Designing a minibinder against a bacterial DUF2063 domain-containing protein

The target is a bacterial DUF2063 domain-containing protein, or possibly one domain of it, with this sequence: MPDSLASQQARLAAHLRDPDANPPPPGIEDRRLAIYRDLFFNNIESLLSGNFPVIRKTLGDARWRRLVREFYARHRSQTPLFAEIGREFTRFLQQRPASTDDPGWLAEMAHYEWVELGLQIAAGELPAHDPDGDLLSGVPVPSLLAWPLAYAWPVQHIGPDYQPATAPAAPTLLLVRRDAAFQVRFAELSPLVYRLLELLGEGAASGREVLQRLAAEAGVEDLEAFLAQGRAMLQRLRDEGTLLGTRP

The starting binder has this sequence: NFMIKLLKNMFHEMGVDELDDILDEVEEEVEDEDDEEKVLALILIFVMMRQQGIDATEQFRKFVESYEDFDDDFQEIVFKYLKKVEKKLQ

Modelled complex:
């Protein structure tokens, strides 16, 4: 059977994505193909540079462009309805073999930069809540716009001036949240507050029950003092918008 | 022109037959086959990017404006048809 136009079109698309691995369609001058190769690649590179500015700056232009080119050449096709090139790039970095010359922090740094954009544009209905409910006797309701995150690497500090060779012993614990003005903010969390947010996220227990579990885990002897401090922390989390209130 | 045939077939395979009138306008108005080919290729790239969920219309325009091989007359033609495509796909 002679080659269909669909087959020849697939050959063109494959060549444009990865010219080293895929020969061009016959009968087309390389000068013309070079224009199309540049147009496709430069548009992808420009969008990813906007989504991952710290990674680009930290790796430098040459390593960054090679990384983007590898993504573009090897990234599986998506249906037209799958959206987010930045999420796909983050996933690509998470799935890369450990044998690459990547910095150890690369995938987590990509997730960190993507999370800011993802939260910035997030949409959805707020869960039902009583903003004035008692945070100890009621069941606290976390905001869908406040995400506790744990990283092996200190991603909030990584950049051109700081690129650790090994992950520190202690994890980096962050809260990322979007406020009513659509501003995304990161805050460092103590291990205790991070664990509190994890338990609150399970969603079935009163604030008192959660704090009692936390006290038991931490080996606290003075439970009343711990609960008083815990009430103050829950109120602070509500005041900043990390908790919305309690179940109605 | 073989490249033009390939490009037009790629539009059909992408399921954007609503662009056929625009592609016919390009063929009628752009006399130089090399220019017609380039206009069609740029439209195709724009549509492929949008189908991947990338709404980078302004970024794409800036790229076209900065590409050293495209003179001002060619850029005006490209932007005319990109605007028509953008309206048709909304």
């Amino acid at each position: 059977m002679p080659d269909s136009l669909a087959s020849q079109q697939a050959r063109l698309a494959a060549h444009l994505r990865d010219p080293d691995a895929n020969p061009p369609p016959p009968g087309i001058e390389d000068r013309r193909l070079a224009i199309y190769r540049d147009l496709f690649f430069n548009n992808i590179e420009s969008l990813l540079s906007g989504n991952f500015p710290v990674i680009r700056k930290t790796l430098g232009d040459a390593r960054w462009r090679r990384l983007v080119r590898e993504f573009y050449a090897r990234h599986r096709s998506q249906t037209p309805l799958f959206a987010e090139i930045g999420r796909e790039f983050t996933r690509f970095l998470q799935q890369r073999p450990a044998s690459t010359d990547d910095p150890g922090w690369l995938a987590e740094m990509a997730h960190y930069e993507w999370v800011e954009l993802g939260l910035q544009i997030a949409a959805g209905e707020l869960p039902a809540h009583d903003p004035d409910g008692d945070l100890l006797s009621g069941v606290p309701v976390p905001s869908l716009l406040a995400w506790p995150l744990a990283y092996a690497w200190p991603v909030q500090h990584i950049g051109p001036d700081y690129q650790p060779a090994t992950a520190p012993a202690a994890p980096t614990l962050l809260l990322v949240r979007r406020d009513a003005a659509f501003q995304v903010r990161f805050a460092e969390l103590s291990p205790l507050v991070y664990r509190l947010l994890e338990l609150l996220g399970e969603g079935a227990a009163s604030g008192r029950e959660v704090l009692q579990r936390l006290a038991a885990e931490a080996g606290v002897e003075d439970l009343e003092a711990f609960l008083a401090q815990g009430r103050a922390m829950l109120q602070r989390l509500r005041d900043e918008g990390t908790l919305l209130g309690t179940r109605p | 022109n073989f490249m033009i045939k390939l490009l037009k077939n790629m539009f059909h395979e992408m399921g954007v037959d609503e662009l056929d009138d625009i592609l016919d306008e390009v063929e009628e108005e752009v006399e130089d086959e090399d220019d017609e080919e380039k206009v069609l290729a740029l439209i195709l790239i724009f549509v492929m990017m949008r189908q991947q969920g990338i709404d980078a219309t302004e970024q794409f325009r800036k790229f076209v404006e900065s590409y050293e091989d495209f003179d001002d007359d060619f850029q005006e033609i490209v932007f005319k048809y990109l605007k028509k495509v953008e309206k048709k796909l909304q």

All structures and outcomes here are computed predictions, not laboratory measurements.

The first trial changes binder methionine 3 to glutamate and asparagine 9 to histidine. Met3 rests against target Leu12, Ile28 and Tyr36, while Asn9 touches target Leu5 and hydrogen-bonds to Gln9. The pair is a predicted loss, and the binder can no longer be placed reliably. Putting a charge against a hydrophobic patch is a plausible cause, though the histidine may contribute.

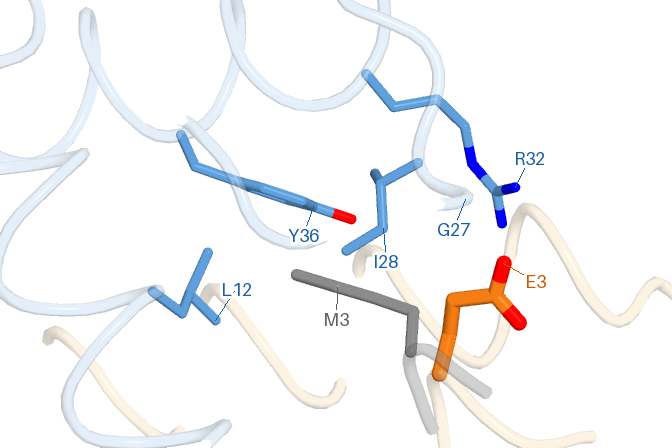
Methionine 3 to glutamate is overlaid on the earlier pose near target Leu12, Ile28 and Tyr36, with the old side chain gray, the new one orange and target residues blue. Dashes in these pictures mark polar contacts in a single prediction; only those that persist from model to model count as bonds in the text.

The second trial changes binder lysine 38 to proline, at a position in helix 3 that only grazes target Ile35 and Tyr36. It ranks lower, with no dependable binding arrangement. Proline lacks the backbone hydrogen-bond donor a helix needs, so it probably distorts this one.

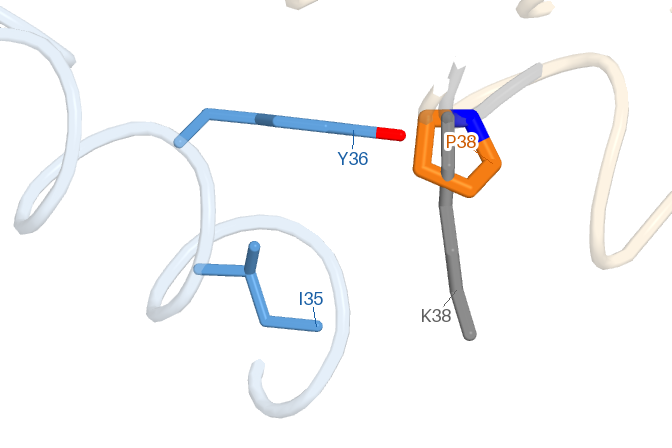
Lysine 38 to proline is overlaid on the earlier pose beside target Ile35 and Tyr36.

In the third trial, binder phenylalanine 2 to tryptophan enlarges a helix 1 ring that lies against target Gln8 and Ile28. The substitution is predicted to be deleterious. The complex becomes uncertain, perhaps because the larger ring does not fit there.

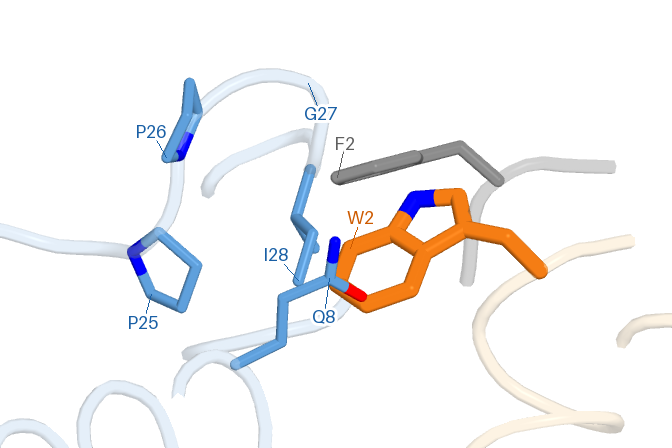
Phenylalanine 2 to tryptophan is shown with target Gln8, Pro25 and Ile28.

The fourth trial combines binder leucine 6 to aspartate, glycine 53 to valine and tyrosine 67 to phenylalanine. Leu6 contacts target Leu5, Gln8 and Gln9. Among the binder's loop residues, Gly53 brushes target Pro80, and Tyr67 meets target Ile35 and Leu39. The variant underperforms in silico and has no convincing placement. A buried charge, a stiffer loop or the missing hydroxyl could each be responsible.

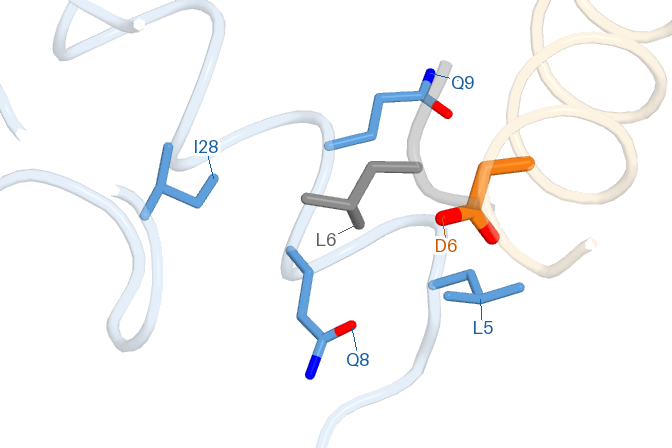
Leucine 6 to aspartate is overlaid on the earlier pose near target Leu5, Gln8 and Gln9.

The fifth trial changes binder methionine 3 to leucine, isoleucine 54 to lysine and aspartate 55 to tryptophan. Met3 sits at target Leu12, Ile28 and Tyr36. In binder helix 4, Ile54 touches target Leu47 and Ile85, while Asp55 has no lasting partner. The result is a large predicted gain, and all three substitutions are carried forward. Leu3 keeps the methionine's contacts, Lys54 leaves the interface, and Trp55 lies against target Leu47, Gly50 and Asn51. A glycine leaves room on a helix surface for a broad ring, making the tryptophan an attractive explanation, although it is not tested alone.

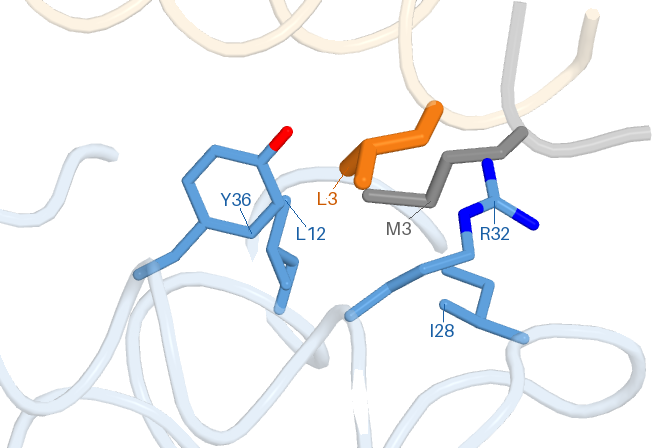
Methionine 3 to leucine is shown with target Leu12, Ile28, Arg32 and Tyr36.

The sixth trial is binder leucine 6 to methionine, where the leucine now touches target Leu5, Gln8, Gln9 and Leu12. It outperforms the best design so far in silico and is kept. Met6 retains these partners except Leu5. Elsewhere, binder Glu33 gains a salt bridge to target Arg31, while binder Met10 and Met14 lose contacts. The flexible side chain may let the binder settle differently, since its local contacts do not explain the gain.

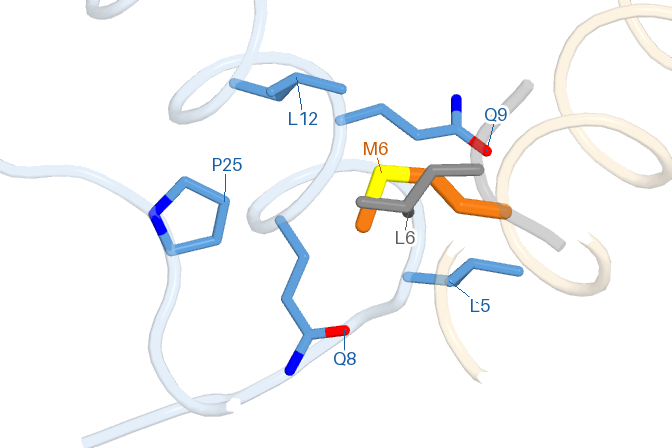
Leucine 6 to methionine is shown among target Leu5, Gln8, Gln9 and Leu12.

The seventh trial changes binder isoleucine 45 to methionine, in helix 3 opposite target Leu39, Phe40 and Asn43. It is a predicted loss. Met45 has the same partners, but binder Trp55 loses target Leu47 and Asn51. The compact, branched isoleucine may seat this helix in a way that supports those more distant contacts.

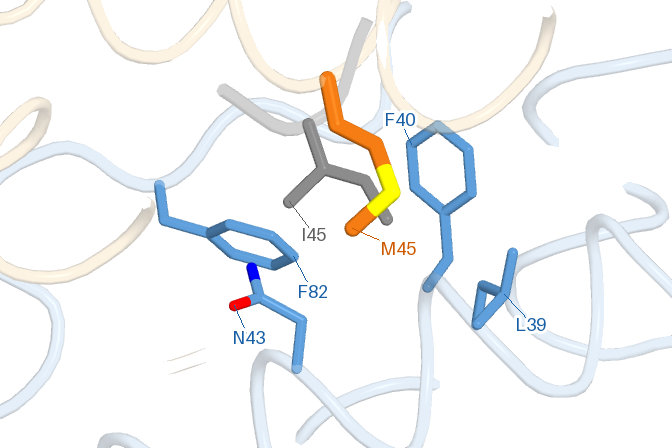
Isoleucine 45 to methionine is shown with target Leu39, Phe40 and Asn43.

The eighth trial is binder glutamine 52 to tyrosine. This helix 3 glutamine hydrogen-bonds to the backbone of target Phe82 and Glu84 and touches Phe82 and Ala83. The variant ranks far lower, and its position on the target is unresolved. A rigid, bulky ring probably cannot reproduce the amide's bonds to that loop.

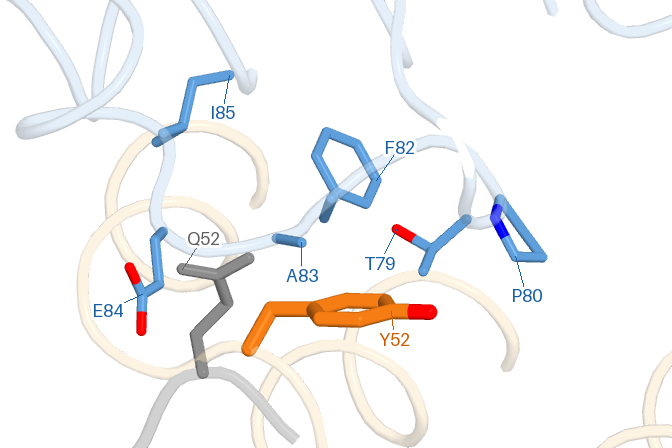
Glutamine 52 to tyrosine is overlaid on the earlier pose beside target Phe82, Ala83 and Glu84.

The ninth trial changes binder glutamate 13 to asparagine, methionine 48 to phenylalanine and tyrosine 67 to leucine. Glu13 hydrogen-bonds to target Gln9, Met48 touches target Leu81, and Tyr67 contacts target Leu39 and hydrogen-bonds to Asn42. Together they give a large predicted loss. Asn13 and Phe48 preserve their predecessors' contacts, but Leu67 loses target Asn42 and scarcely reaches Leu39, which binder Phe70 also loses. Removing the tyrosine is therefore the leading suspect, though it is not isolated.

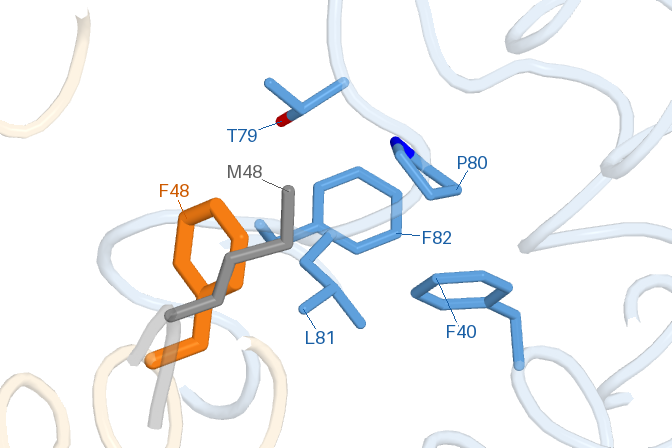
Methionine 48 to phenylalanine is shown with target Phe40, Pro80 and Leu81.

The tenth trial pairs binder glutamate 37 to aspartate with methionine 48 to phenylalanine. Glu37 forms a salt bridge with target Arg32, hydrogen-bonds to Tyr36 and touches Ile35, while Met48 meets target Leu81. The pair is predicted to be beneficial, and both are carried forward. The new residues keep those interactions, and binder Gln52 adds contact with target Ile85. A shorter acid and a stiffer hydrophobe may fit more snugly, but their shares cannot be separated. Phe48 is evidently tolerated, which points to the other substitutions in the ninth trial.

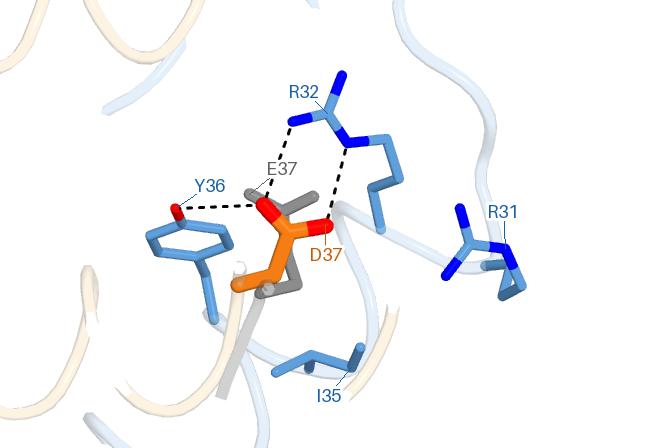
Glutamate 37 to aspartate is shown with target Arg31, Arg32, Ile35 and Tyr36.

The eleventh trial changes binder glutamate 29 to aspartate, in helix 2, where it makes no persistent contact with the target. It is predicted to be neutral and is not kept. Asp29 also stays clear of the target and has the same charge, which likely explains the tie.

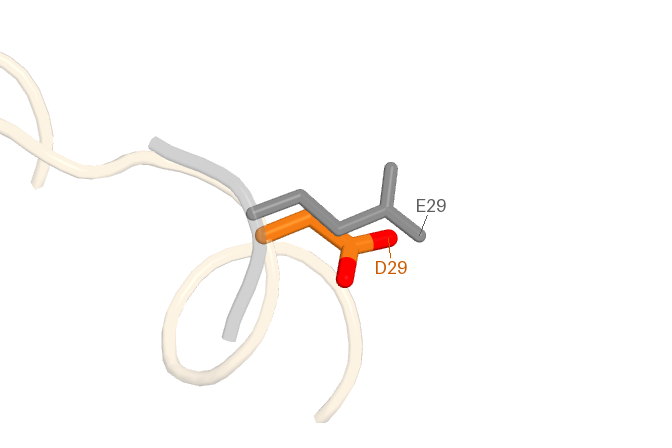
Glutamate 29 to aspartate is shown with no target residue close enough to draw.

The twelfth trial combines binder lysine 38 to glutamate and leucine 42 to methionine. Lys38 now lies along target Ile35 and Leu39, and Leu42 also touches target Leu39. The variant underperforms by a wide margin in silico, without a trustworthy model of the complex. Glutamate offers less hydrocarbon surface than lysine and adds charge to an already acidic stretch of the binder, but the methionine could also be at fault.

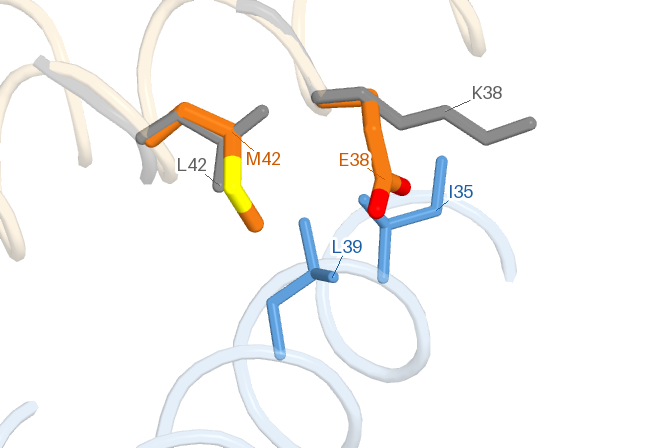
Lysine 38 to glutamate and leucine 42 to methionine are overlaid on the earlier pose near target Ile35 and Leu39.

The thirteenth trial is binder phenylalanine 63 to valine, in helix 4, where the ring covers target Asn42, Asn43 and Ser46. It ranks lower. Val63 touches target Ser46 and Leu47 but neither asparagine. Binder Asp37 also loses its hydrogen bond to target Tyr36, and binder Phe48 trades target Leu81 for Phe40. The ring's breadth seems to help hold the wider interface in place.

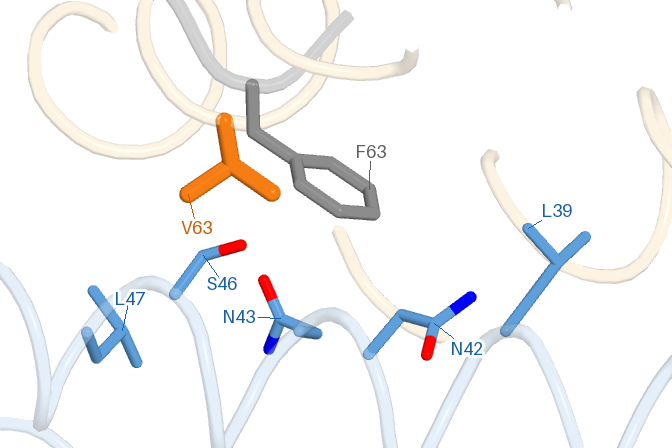
Phenylalanine 63 to valine is shown with target Asn42, Asn43, Ser46 and Leu47.

The fourteenth trial changes binder phenylalanine 48 to isoleucine and phenylalanine 63 to glutamine, replacing the rings at target Leu81 and at target Asn42, Asn43 and Ser46, respectively. It is a predicted loss. Ile48 meets target Phe40 instead, while Gln63 touches target Ser46 and hydrogen-bonds to the Asn42 backbone. The new bond apparently does not make up for the two changes in packing.

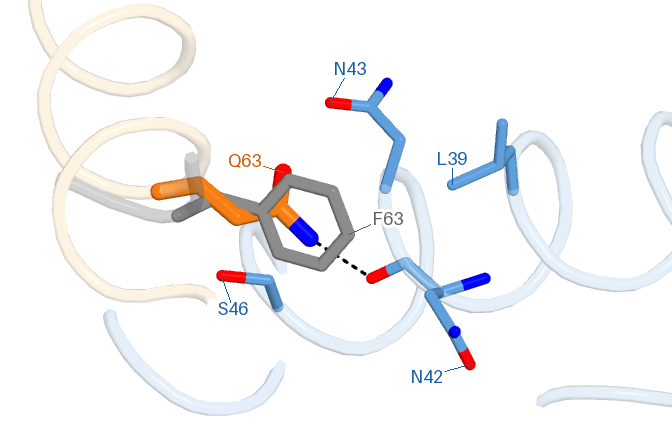
Phenylalanine 63 to glutamine is shown with target Asn42, Asn43 and Ser46.

The fifteenth trial changes binder glutamate 13 to tyrosine, glutamine 52 to tyrosine and phenylalanine 63 to asparagine. Glu13 hydrogen-bonds to target Gln9, Gln52 to the backbone of target Phe82, and Phe63 spans target Asn42, Asn43 and Ser46. The combination is predicted to be strongly deleterious. The binder shifts, and its helix 1 sheds contacts. Tyr13 only skims target Leu5 and Gln9, Tyr52 touches target Pro80 and Phe82 without the backbone bond, and Asn63 engages only target Ser46, through a hydrogen bond. Tyr52 likely contributes, given its result alone.

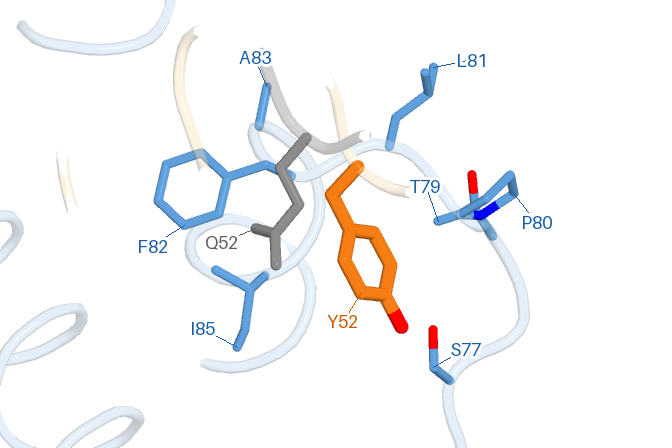
Glutamine 52 to tyrosine is shown with target Pro80, Phe82, Ala83 and Ile85.

The sixteenth trial changes binder methionine 6 to leucine, leucine 42 to phenylalanine and phenylalanine 48 to methionine. Met6 touches target Gln9 and Leu12, Leu42 target Leu39, and Phe48 target Leu81. The variant underperforms in silico. Leu6 contacts target Leu5, Gln8 and Gln9 but not Leu12, Phe42 stays on target Leu39, and Met48 moves to target Phe40. Binder Trp55 also loses target Leu47. Undoing the earlier gain at position 6 probably accounts for some of the drop.

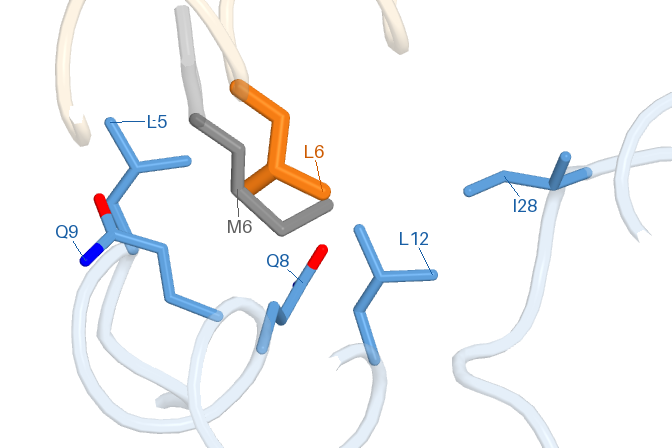
Methionine 6 to leucine is shown with target Leu5, Gln8, Gln9 and Leu12.

The seventeenth trial changes binder aspartate 34 to alanine, glutamine 52 to asparagine and phenylalanine 63 to glutamine. Asp34 forms a salt bridge with target Arg31 and touches Ile35, Gln52 bonds to the backbone of target Phe82, and Phe63 covers target Asn42, Asn43 and Ser46. The variant ranks far lower. Ala34 loses the salt bridge, and Asn52 touches target Phe82 and Ala83 but seems too short for the backbone bond. Gln63 hydrogen-bonds to target Asn42 and Asn43, apparently without compensating. No single substitution can be assigned the loss.

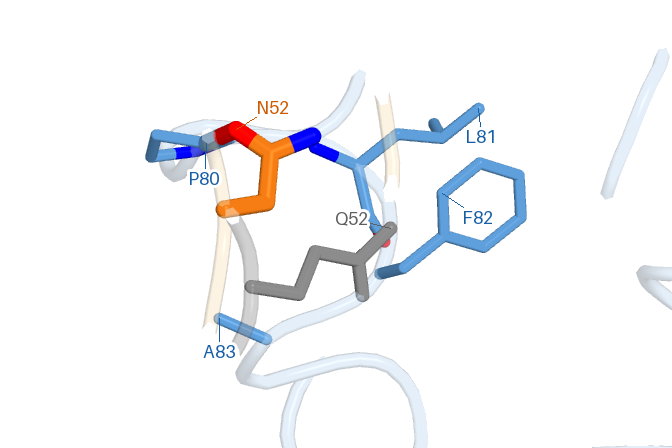
Glutamine 52 to asparagine is shown near target Phe82 and Ala83, with the old binder overlaid on the new pose.

The overall best design comes from the tenth trial and carries Leu3, Met6, Asp37, Phe48, Lys54 and Trp55. It ranks far higher than the start and has a confidently predicted interface. Its sequence is: NFLIKMLKNMFHEMGVDELDDILDEVEEEVEDEDDEDKVLALILIFVFMRQQGKWATEQFRKFVESYEDFDDDFQEIVFKYLKKVEKKLQ

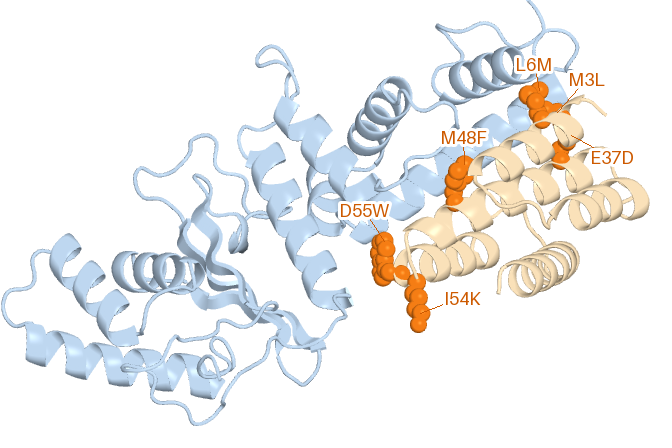
The final complex shows the target in pale blue and the binder in pale orange, with side chains that differ from the start as orange spheres.

Against this target, the predictions favor hydrophobic packing supported by a few well-placed polar contacts. In binder helix 1, they favor Phe2, Leu3 and Met6 against target Gln8, Leu12, Ile28 and Tyr36. In helix 3, acids at 33, 34 and 37 pair with target Arg31 and Arg32, while binder Lys38, Leu42 and Ile45 cover target Leu39 and its neighbors. The target's loop is best met by binder Phe48 at Leu81 and by binder Gln52, whose amide reaches the Phe82 backbone. Beyond that, the favored side chains are aromatic: Trp55 over target Leu47 and Gly50, also reaching Leu117 and Ile121, Phe63 across target Asn42 to Ser46, and Tyr67 at target Leu39 and Asn42.

Single substitutions argue against tryptophan at binder position 2, proline at 38, methionine at 45, tyrosine at 52 and valine at 63. Combined substitutions suggest, less firmly, avoiding acids at 3, 6 and 38, a shorter amide at 52, polar replacements at 63 and loss of the tyrosine at 67. An added hydrogen bond is not enough to justify a substitution, and the predictions favor designs that keep the contacts across the whole interface intact.